The starting design is an 82-residue minibinder that rests two helices, its first and third, against a GNAT family acetyltransferase. All structures and effects described here come from a structure prediction model rather than measurement, and real binding may differ.

Target sequence: MPGPIVTEGDRVTLRTVERDDAAHLQRSCTDPRIRHSLGSVHHRSREQQADGIEHWVEDDGSVVAVVCVDDEDAPPGQPAADETTPIGSFSARHVDSDRAWLAYWLRPEYTGSGYGRDMATTGIDYVFAQYGVHNVSAAAYDFNEASRGLLAAMGFTEVGRRREARYIDGGYADEVWYDVLRREWTADRER

Starting binder: QSIKELSFQEMLFLNAAQVKRFMREAEEEIARVRRELETVTDGRRAAELQRYLDYLLLMLEFLQSENRYYEREARRRGGEGQ

In silico complex, binder last:
């Protein structure tokens, strides 16, 4: 189960990743509806996911959270299994430097309903509020219209592209890289 | 396995040796692309190469940051043994 609340959006909470969340995180490399959007072609065992918690989740330069939909009575602390629903993950690497690097995903049944925007804006707000990063970067494959539309709607700018970067689901896809500057994010949020 | 096949998601799981290897490969590819940009005459090709170069420079930045992390960790563990 995920742990205490790190930050809250309008519809989601971002909660700490606990070791028992390894099965939830494993979805990112097993469910084809998720892993293809992320470009993950290697499957990780439950144990490999759990070991990753010590390596990159607990690193001081990283923010990693379970994205949750909390029941009305969910506590700010450790929830019971029936008090919250894990729906995805949000992470930012290198928050201790000038540029942080995002990765995020949602379970497919929660896509297309505004959860992605709430998750991403909440997480990015947290990163800019808590750390001295100058900008935030993200990537999406060209076929991932939802993520690219979300990044554009949040004011991200395309800053790089690798053509035919990966063979996925019967075709080659470009990998497009984006960023947003602190001043751009702050200006848009104040409107 | 090469820098040309390394995705954003895969970069997040590199170990220390892989980071050093891919830094060298990124530097080599950057040099190659810069040389090609010096001779390209087609505007669309030049724009494509520039977007790729921008991608490579960002990738190198990420790898350099990871390398500094691994080098700090190696010094910390070595210093603790003294």
């Amino acid at each position: 189960m995920p742990g205490p609340i790190v930050t809250e959006g309008d519809r989601v909470t971002l909660r700490t990743v606990e070791r028992d969340d390894a099965a939830h995180l494993q979805r990112s490399c097993t469910d084809p509806r998720i892993r293809h959007s992320l470009g993950s072609v290697h499957h990780r065992s439950r144990e490999q996911q759990a070991d990753g918690i010590e390596h990159w989740v607990e690193d001081d330069g990283s923010v990693v959270a379970v994205v949750c939909v909390d029941d009305e009575d969910a506590p700010p602390g450790q929830p019971a299994a029936d008090e919250t629903t894990p729906i995805g993950s949000f992470s930012a690497r290198h928050v201790d430097s000038d540029r942080a690097w995002l990765a995020y995903w949602l379970r497919p049944e929660y896509t297309g309903s505004g959860y992605g925007r709430d998750m991403a804006t909440t997480g990015i707000d947290y990163v800019f509020a808590q750390y001295g990063v100058h900008n935030v970067s993200a990537a999406a494959y060209d076929f991932n219209e939802a993520s690219r539309g979300l990044l554009a709607a949040m004011g991200f700018t395309e800053v790089g592209r690798r053509r035919e970067a990966r063979y996925i689901d019967g075709g080659y896809a470009d990998e497009v890289w984006y960023d947003v500057l602190r001043r751009e994010w702050t200006a848009d949020r104040e409107r | 396995q090469s820098i040309k096949e390394l995705s954003f998601q895969e970069m997040l799981f590199l170990n220390a040796a892989q980071v050093k290897r891919f830094m060298r490969e990124a530097e080599e590819e950057i040099a190659r692309v810069r040389r090609e940009l010096e001779t390209v005459t087609d505007g669309r090709r030049a724009a494509e190469l520039q977007r790729y170069l921008d991608y490579l420079l960002l990738m190198l930045e990420f790898l350099q940051s990871e390398n500094r992390y691994y080098e700090r960790e190696a010094r910390r563990r070595g210093g603790e043994g003294q």

The binder's opening loop makes backbone hydrogen bonds to the target's Arg162 and Arg166. Helix 1 reaches the target strands carrying Trp101 and Trp177, while helix 3 runs along the target's Val159 to Arg163 and on toward Arg99 and His94. This design is the current lead until a variant outperforms it.

Trial 1: what does one extra hydroxyl do in Phe8Tyr? In helix 1, Phe8 nestles among the target's Trp101, Leu102, Ala139 and Trp177, with its backbone hydrogen-bonded to Glu175.

Prediction: Computed binding goes up sharply, and this variant becomes the current lead. Tyr8 keeps those contacts, also touches the target's Ala138, and hydrogen-bonds to the backbone of Leu102 and Ser137. Tyrosine probably suits a pocket with nonpolar walls and backbone polar groups within reach of the ring's tip.

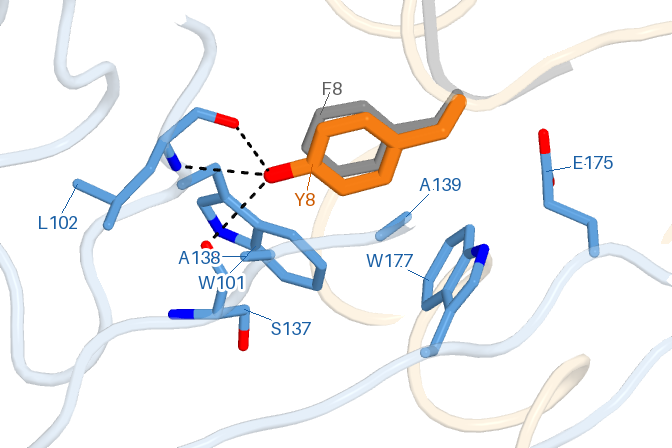
Phe8Tyr, with the old side chain in gray, the new one in orange, and target residues including Trp101, Leu102, Ser137 and Trp177 in blue. Throughout, dashed lines are the polar contacts of just the one model drawn; some don't hold up in repeat predictions, and the text doesn't count them.

Trial 2: how does the longer side chain of Ser65Gln fare? Ser65, in helix 3, only grazes the target's His94.

Prediction: Computed binding is about the same, so serine stays. Gln65 lies against the target's His94 and Trp101 and hydrogen-bonds to Trp101 and the Arg99 backbone, while the binder's Met11 loses touch with Trp101. That loss, or the cost of ordering a flexible side chain, may cancel the gains.

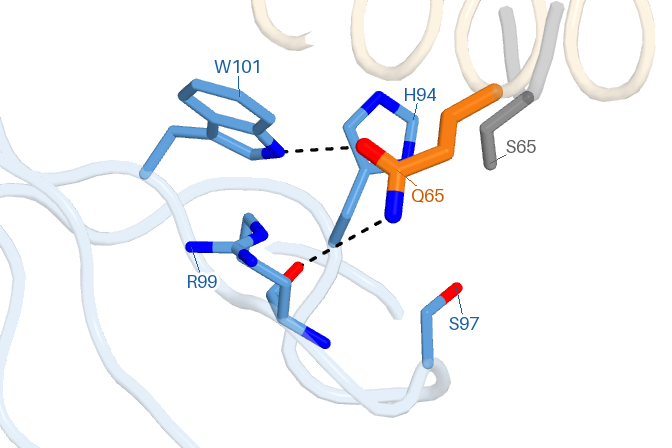
Ser65Gln beside the target's His94, Ser97, Arg99 and Trp101.

Trial 3: what happens when Ile3Tyr puts a ring in the opening loop? Ile3 meets the target through a hydrogen bond from its backbone to Arg162.

Prediction: The edit is expected to hurt badly and is dropped. The variant cannot be placed reliably on the target, so there are no new contacts to explain why.

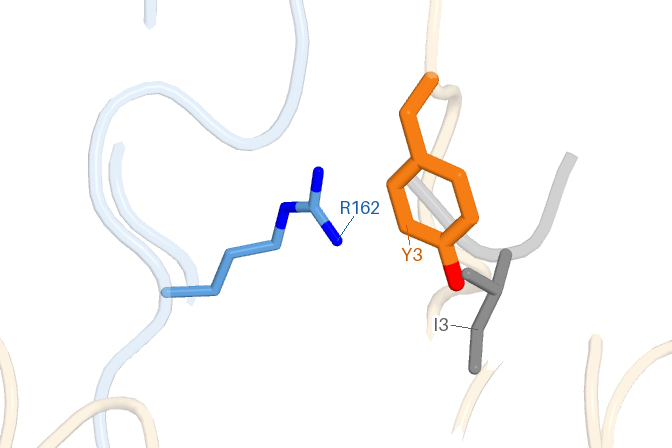
Ile3Tyr near the target's Arg162, with the variant laid onto the earlier design's pose.

Trial 4: what if Tyr8Ser keeps a hydroxyl but removes the ring? Tyr8 spans the target pocket from Trp101 and Trp177 to the backbone of Leu102 and Ser137.

Prediction: This variant is predicted to bind far more weakly, and Tyr8 stays. Ser8 adds a side-chain hydrogen bond to the target's Glu175, but gives up the ring's packing and the bonds to Leu102 and Ser137. It is likely too short to fill the pocket.

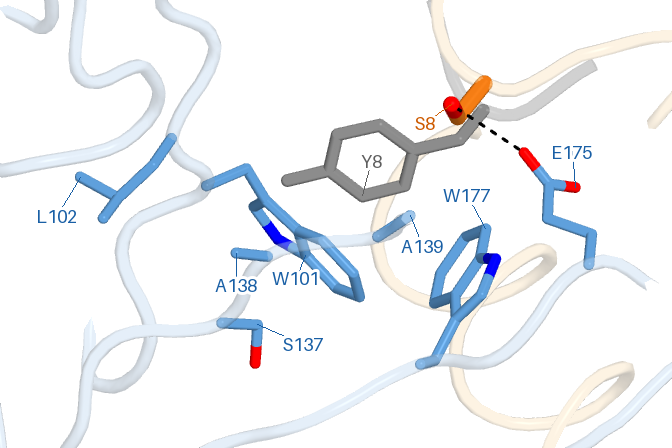
Tyr8Ser among the target's Trp101, Leu102, Ser137, Glu175 and Trp177.

Trial 5: how does Glu61Trp, a trade of charge for bulk, play out? Glu61, in helix 3, forms a salt bridge with the target's Arg99.

Prediction: Computed binding goes down, and the current lead is unchanged. Trp61 merely brushes the target's Arg99 and Trp101, so the design seems to surrender a charge pair for very little packing.

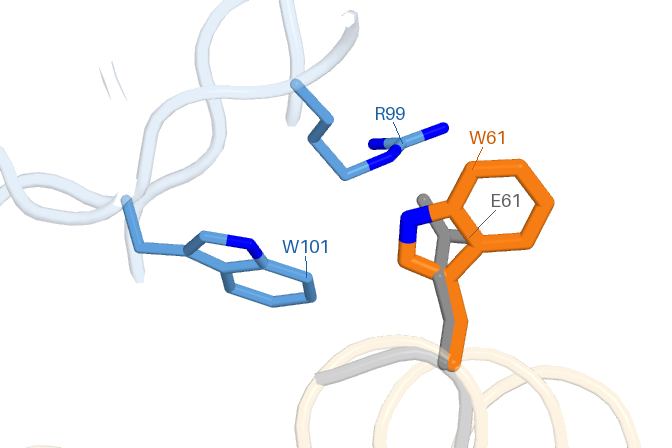
Glu61Trp next to the target's Arg99 and Trp101.

Trial 6: what comes of Glu10Ile + Leu58Gly + Glu61Leu? Glu10, in helix 1, pairs with the target's Arg166. In helix 3, Leu58 rests on the target's Val159 and Trp177, and Glu61 pairs with Arg99.

Prediction: The combination is expected to hurt greatly and is set aside. No dependable bound arrangement emerges. Losing salt bridges, removing a nonpolar side chain and putting flexible glycine in a helix could all contribute, but this trial cannot separate them.

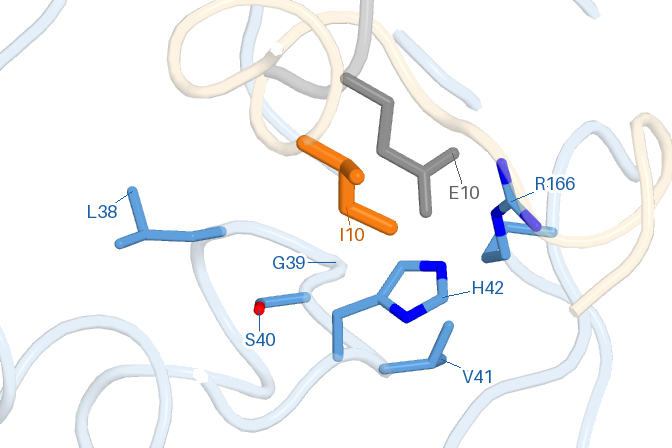
Glu10Ile with the target's Leu38 to His42 and Arg166.

Trial 7: what about Arg51Trp + Met59Tyr + Phe62Leu, all in helix 3? Arg51 lies against the target's Arg161, and their backbones share a hydrogen bond. Met59 touches the target's Trp177, and Phe62 leans on its His94 and Trp101.

Prediction: Computed binding goes down steeply, and none of the edits is kept. The binder's placement becomes uncertain. The new rings might crowd the interface, or leucine might leave a gap, but no single edit can be blamed.

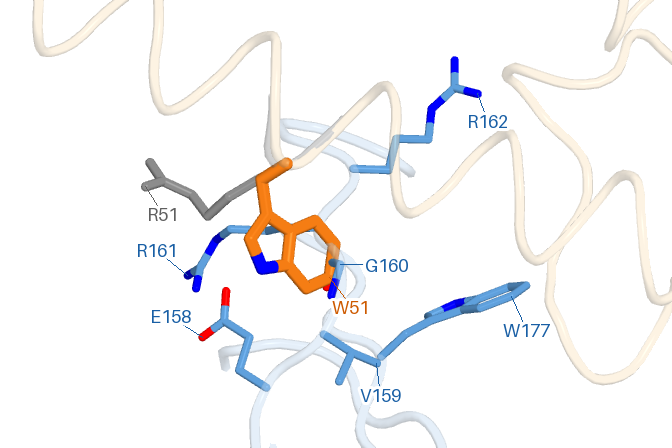
Arg51Trp, laid onto the earlier design's pose, with the target's Glu158 to Arg162 and Trp177.

Trial 8: how does Gln9Tyr + Arg51Ala + Asp54Asn compare? Gln9, in helix 1, touches the target's Leu38. In helix 3, Arg51 lies along the target's Arg161, and Asp54 skims its Val159 and Gly160.

Prediction: The variant is predicted to bind more tightly, and all three edits join Tyr8 in the current lead. Tyr9 still touches the target's Leu38, reaches Ala103 and hydrogen-bonds to Ser28. Ala51 retains the backbone bond to the target's Arg161, and Asn54 remains in light contact. The ring's extra reach may help, as may removing a positive charge beside an arginine-rich stretch, though neither is tested alone.

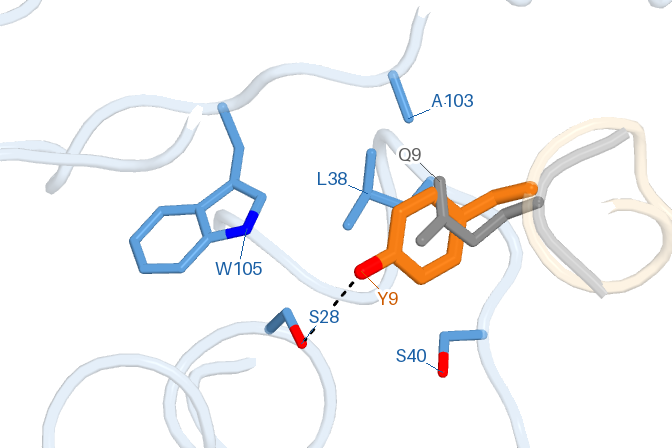
Gln9Tyr with the target's Ser28, Leu38, Ser40, Ala103 and Trp105.

Trial 9: what does Ser65Gln do in this new setting? In the current lead, Ser65 hydrogen-bonds to the target's His94.

Prediction: Computed binding again holds level, and the edit is left out. Gln65 makes the same contacts with the target's His94, Arg99 and Trp101 as before, while the binder's Ser7, Glu10 and Leu12 lose hydrogen bonds. Local gains may be offset elsewhere.

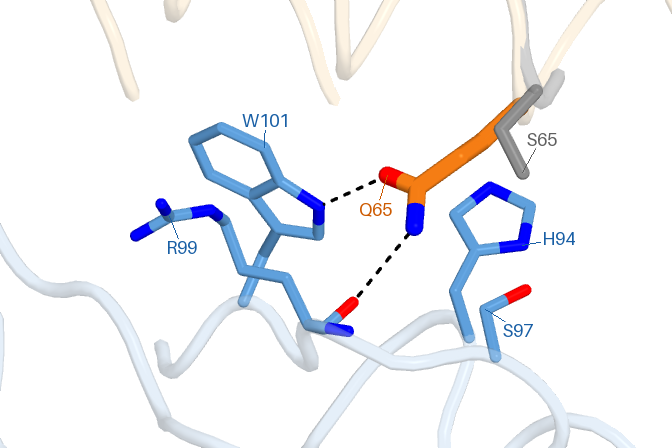
Ser65Gln with the target's His94, Ser97, Arg99 and Trp101.

Trial 10: how does helix 1 respond to Leu12Phe? Leu12 sits against the target's Arg93 and Ala103, and its backbone hydrogen-bonds to Arg93.

Prediction: The edit is expected to make little difference, so leucine remains. Phe12 keeps those contacts and adds the target's Trp101 and Leu102, but the binder's Met11 comes away from Trp101. The ring may simply take over surface that a neighbor already covers.

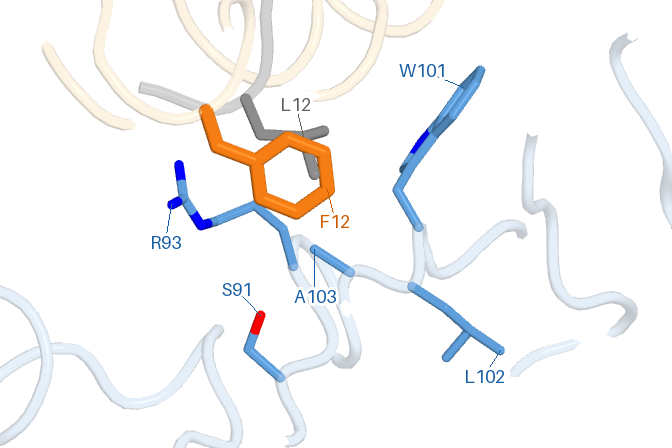
Leu12Phe beside the target's Arg93, Trp101, Leu102 and Ala103.

Trial 11: what does the compact, nonpolar side chain of Tyr8Val do? Tyr8 still sits between the target's Trp101 and Trp177, bonded to the backbone of Leu102 and Ser137.

Prediction: The design is predicted to bind much more weakly, and valine is not adopted. Val8 touches the target's Ala139, Glu175 and Trp177 but no longer reaches Trp101, Leu102, Ser137 or Ala138. Nonpolar character apparently cannot replace tyrosine's length and hydroxyl.

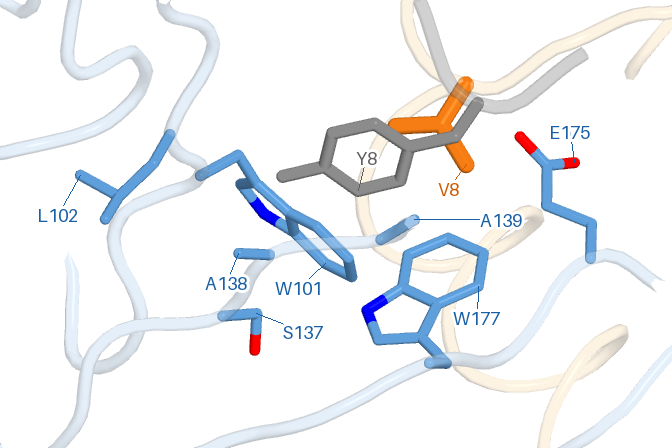
Tyr8Val among the target's Trp101, Leu102, Ala139, Glu175 and Trp177.

Trial 12: what follows from swapping rings in Tyr8Phe + Tyr55His + Tyr69Trp? Tyr8 bonds to the target backbone in its pocket. In helix 3, Tyr55 covers the target's Gly160 to Arg162 and Trp177 and hydrogen-bonds to Arg162, while Tyr69 touches the target's Asp59.

Prediction: Together the edits are expected to hurt, and the current lead stands. Phe8 loses the bonds to the target's Leu102 and Ser137. The binder's His55 now bonds to the target's Glu175 and Trp177, and Trp69 bonds to the target's Asp59 and touches its His55. Trial 1 makes the missing hydroxyl at position 8 a likely cause, but the other edits' effects are unresolved.

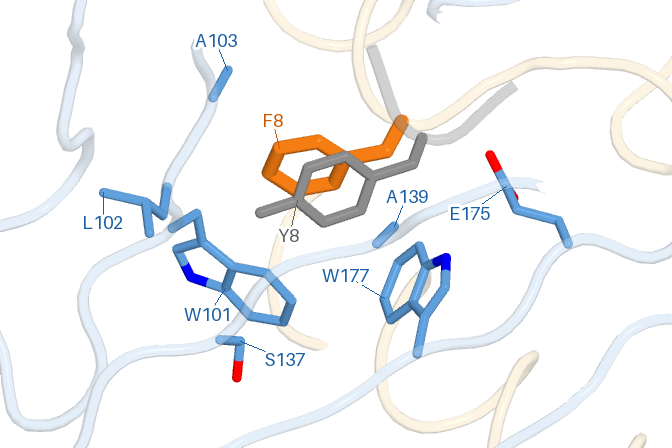
Tyr8Phe with the target's Trp101, Leu102, Ser137, Ala139 and Trp177.

Trial 13: what happens when Tyr55Val shrinks a helix 3 side chain? Tyr55 lies across the target's Gly160, Arg161, Arg162 and Trp177, with a hydrogen bond to Arg162.

Prediction: Computed binding goes up, and Val55 enters the current lead. Valine touches the same target residues without the hydrogen bond, and the binder's Ala51 now settles against the target's Gly160 and Arg161. A compact side chain may let the helix sit more snugly on this strand.

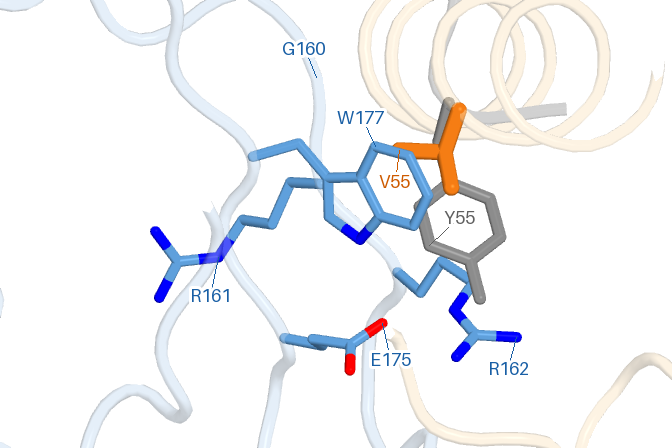
Tyr55Val beside the target's Gly160 to Arg162, Glu175 and Trp177.

Trial 14: what is the effect of Tyr70His, farther along helix 3? Tyr70 touches and hydrogen-bonds to the target's His55.

Prediction: Computed binding hardly moves, and tyrosine is retained. His70 makes no lasting contact with the target, which suggests that this outlying interaction contributes little.

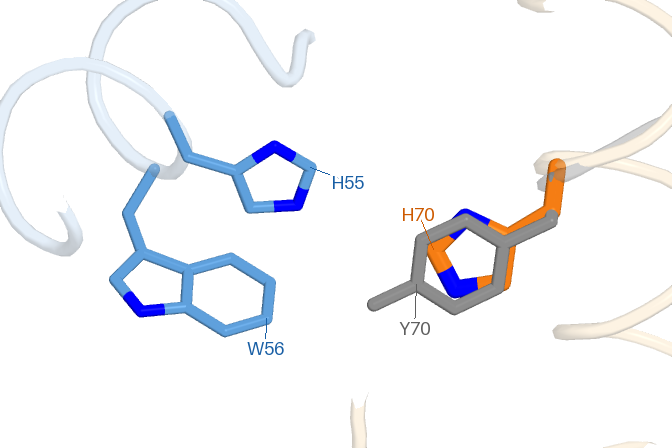
Tyr70His near the target's His55 and Trp56.

Trial 15: how does Tyr8Glu + Phe13Tyr + Ser65Tyr fare? Tyr8 occupies the pocket by the target's Trp101 and Trp177. Phe13, also in helix 1, rests on the target's Trp56, and Ser65 just reaches its His94.

Prediction: This variant is predicted to bind more weakly and is not carried forward. Glu8 still touches the target's Ala139 and Trp177 but loses the rest of the packing and the bonds to Leu102 and Ser137. Tyr13 shifts to the target's Arg44, and Tyr65 meets its His94, Asp96 and Ser97, hydrogen-bonding to Asp96. A negative charge in the pocket, near the target's Glu175, is plausibly costly, though it is not tested alone.

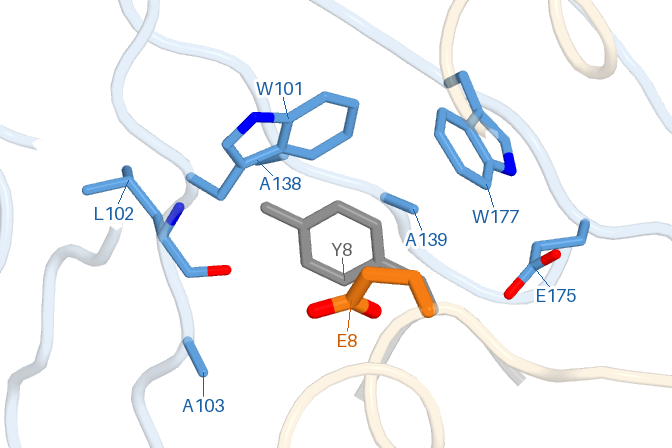
Tyr8Glu among the target's Trp101, Leu102, Ala139, Glu175 and Trp177.

The best design overall is that of trial 13, which carries Phe8Tyr + Gln9Tyr + Arg51Ala + Asp54Asn + Tyr55Val. It is predicted to bind far more tightly than the start, and its interface is modelled with confidence.

Final binder: QSIKELSYYEMLFLNAAQVKRFMREAEEEIARVRRELETVTDGRRAAELQAYLNVLLLMLEFLQSENRYYEREARRRGGEGQ

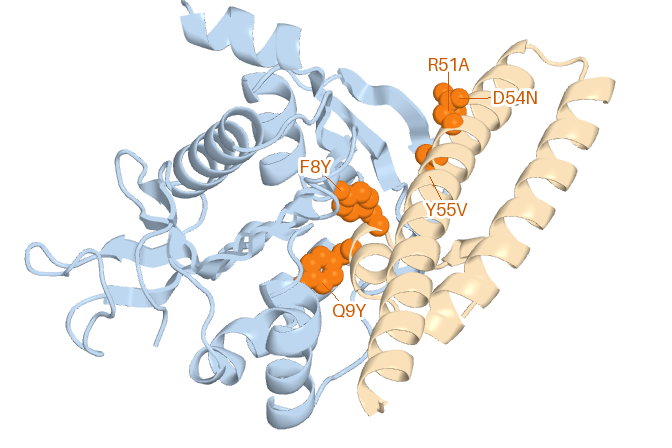
The whole final complex, with the target in pale blue, the binder in pale orange and the side chains that differ from the start as orange spheres.

Against this target, the predictions favor tyrosine at binder position 8 above all, with its ring against the target's Trp101 and Trp177 and its hydroxyl reaching the backbone of Leu102 and Ser137. At binder position 55 they prefer compact, nonpolar valine to tyrosine. They also favor Tyr9, Ala51 and Asn54 as a set. Around these, the best design keeps Glu10, Glu48, Glu61 and Glu66 paired with target arginines, and nonpolar Met11, Leu58, Met59 and Phe62 against the target's tryptophans, although only Glu61 among them is tested alone.

The predictions argue against small side chains at binder position 8, tyrosine at position 3, tryptophan in place of Glu61, and combined edits that disturb the nonpolar face of helix 3. Extra contacts at positions 12 and 65 bring no computed gain, so a new contact is best judged alongside what the rest of the interface gives up.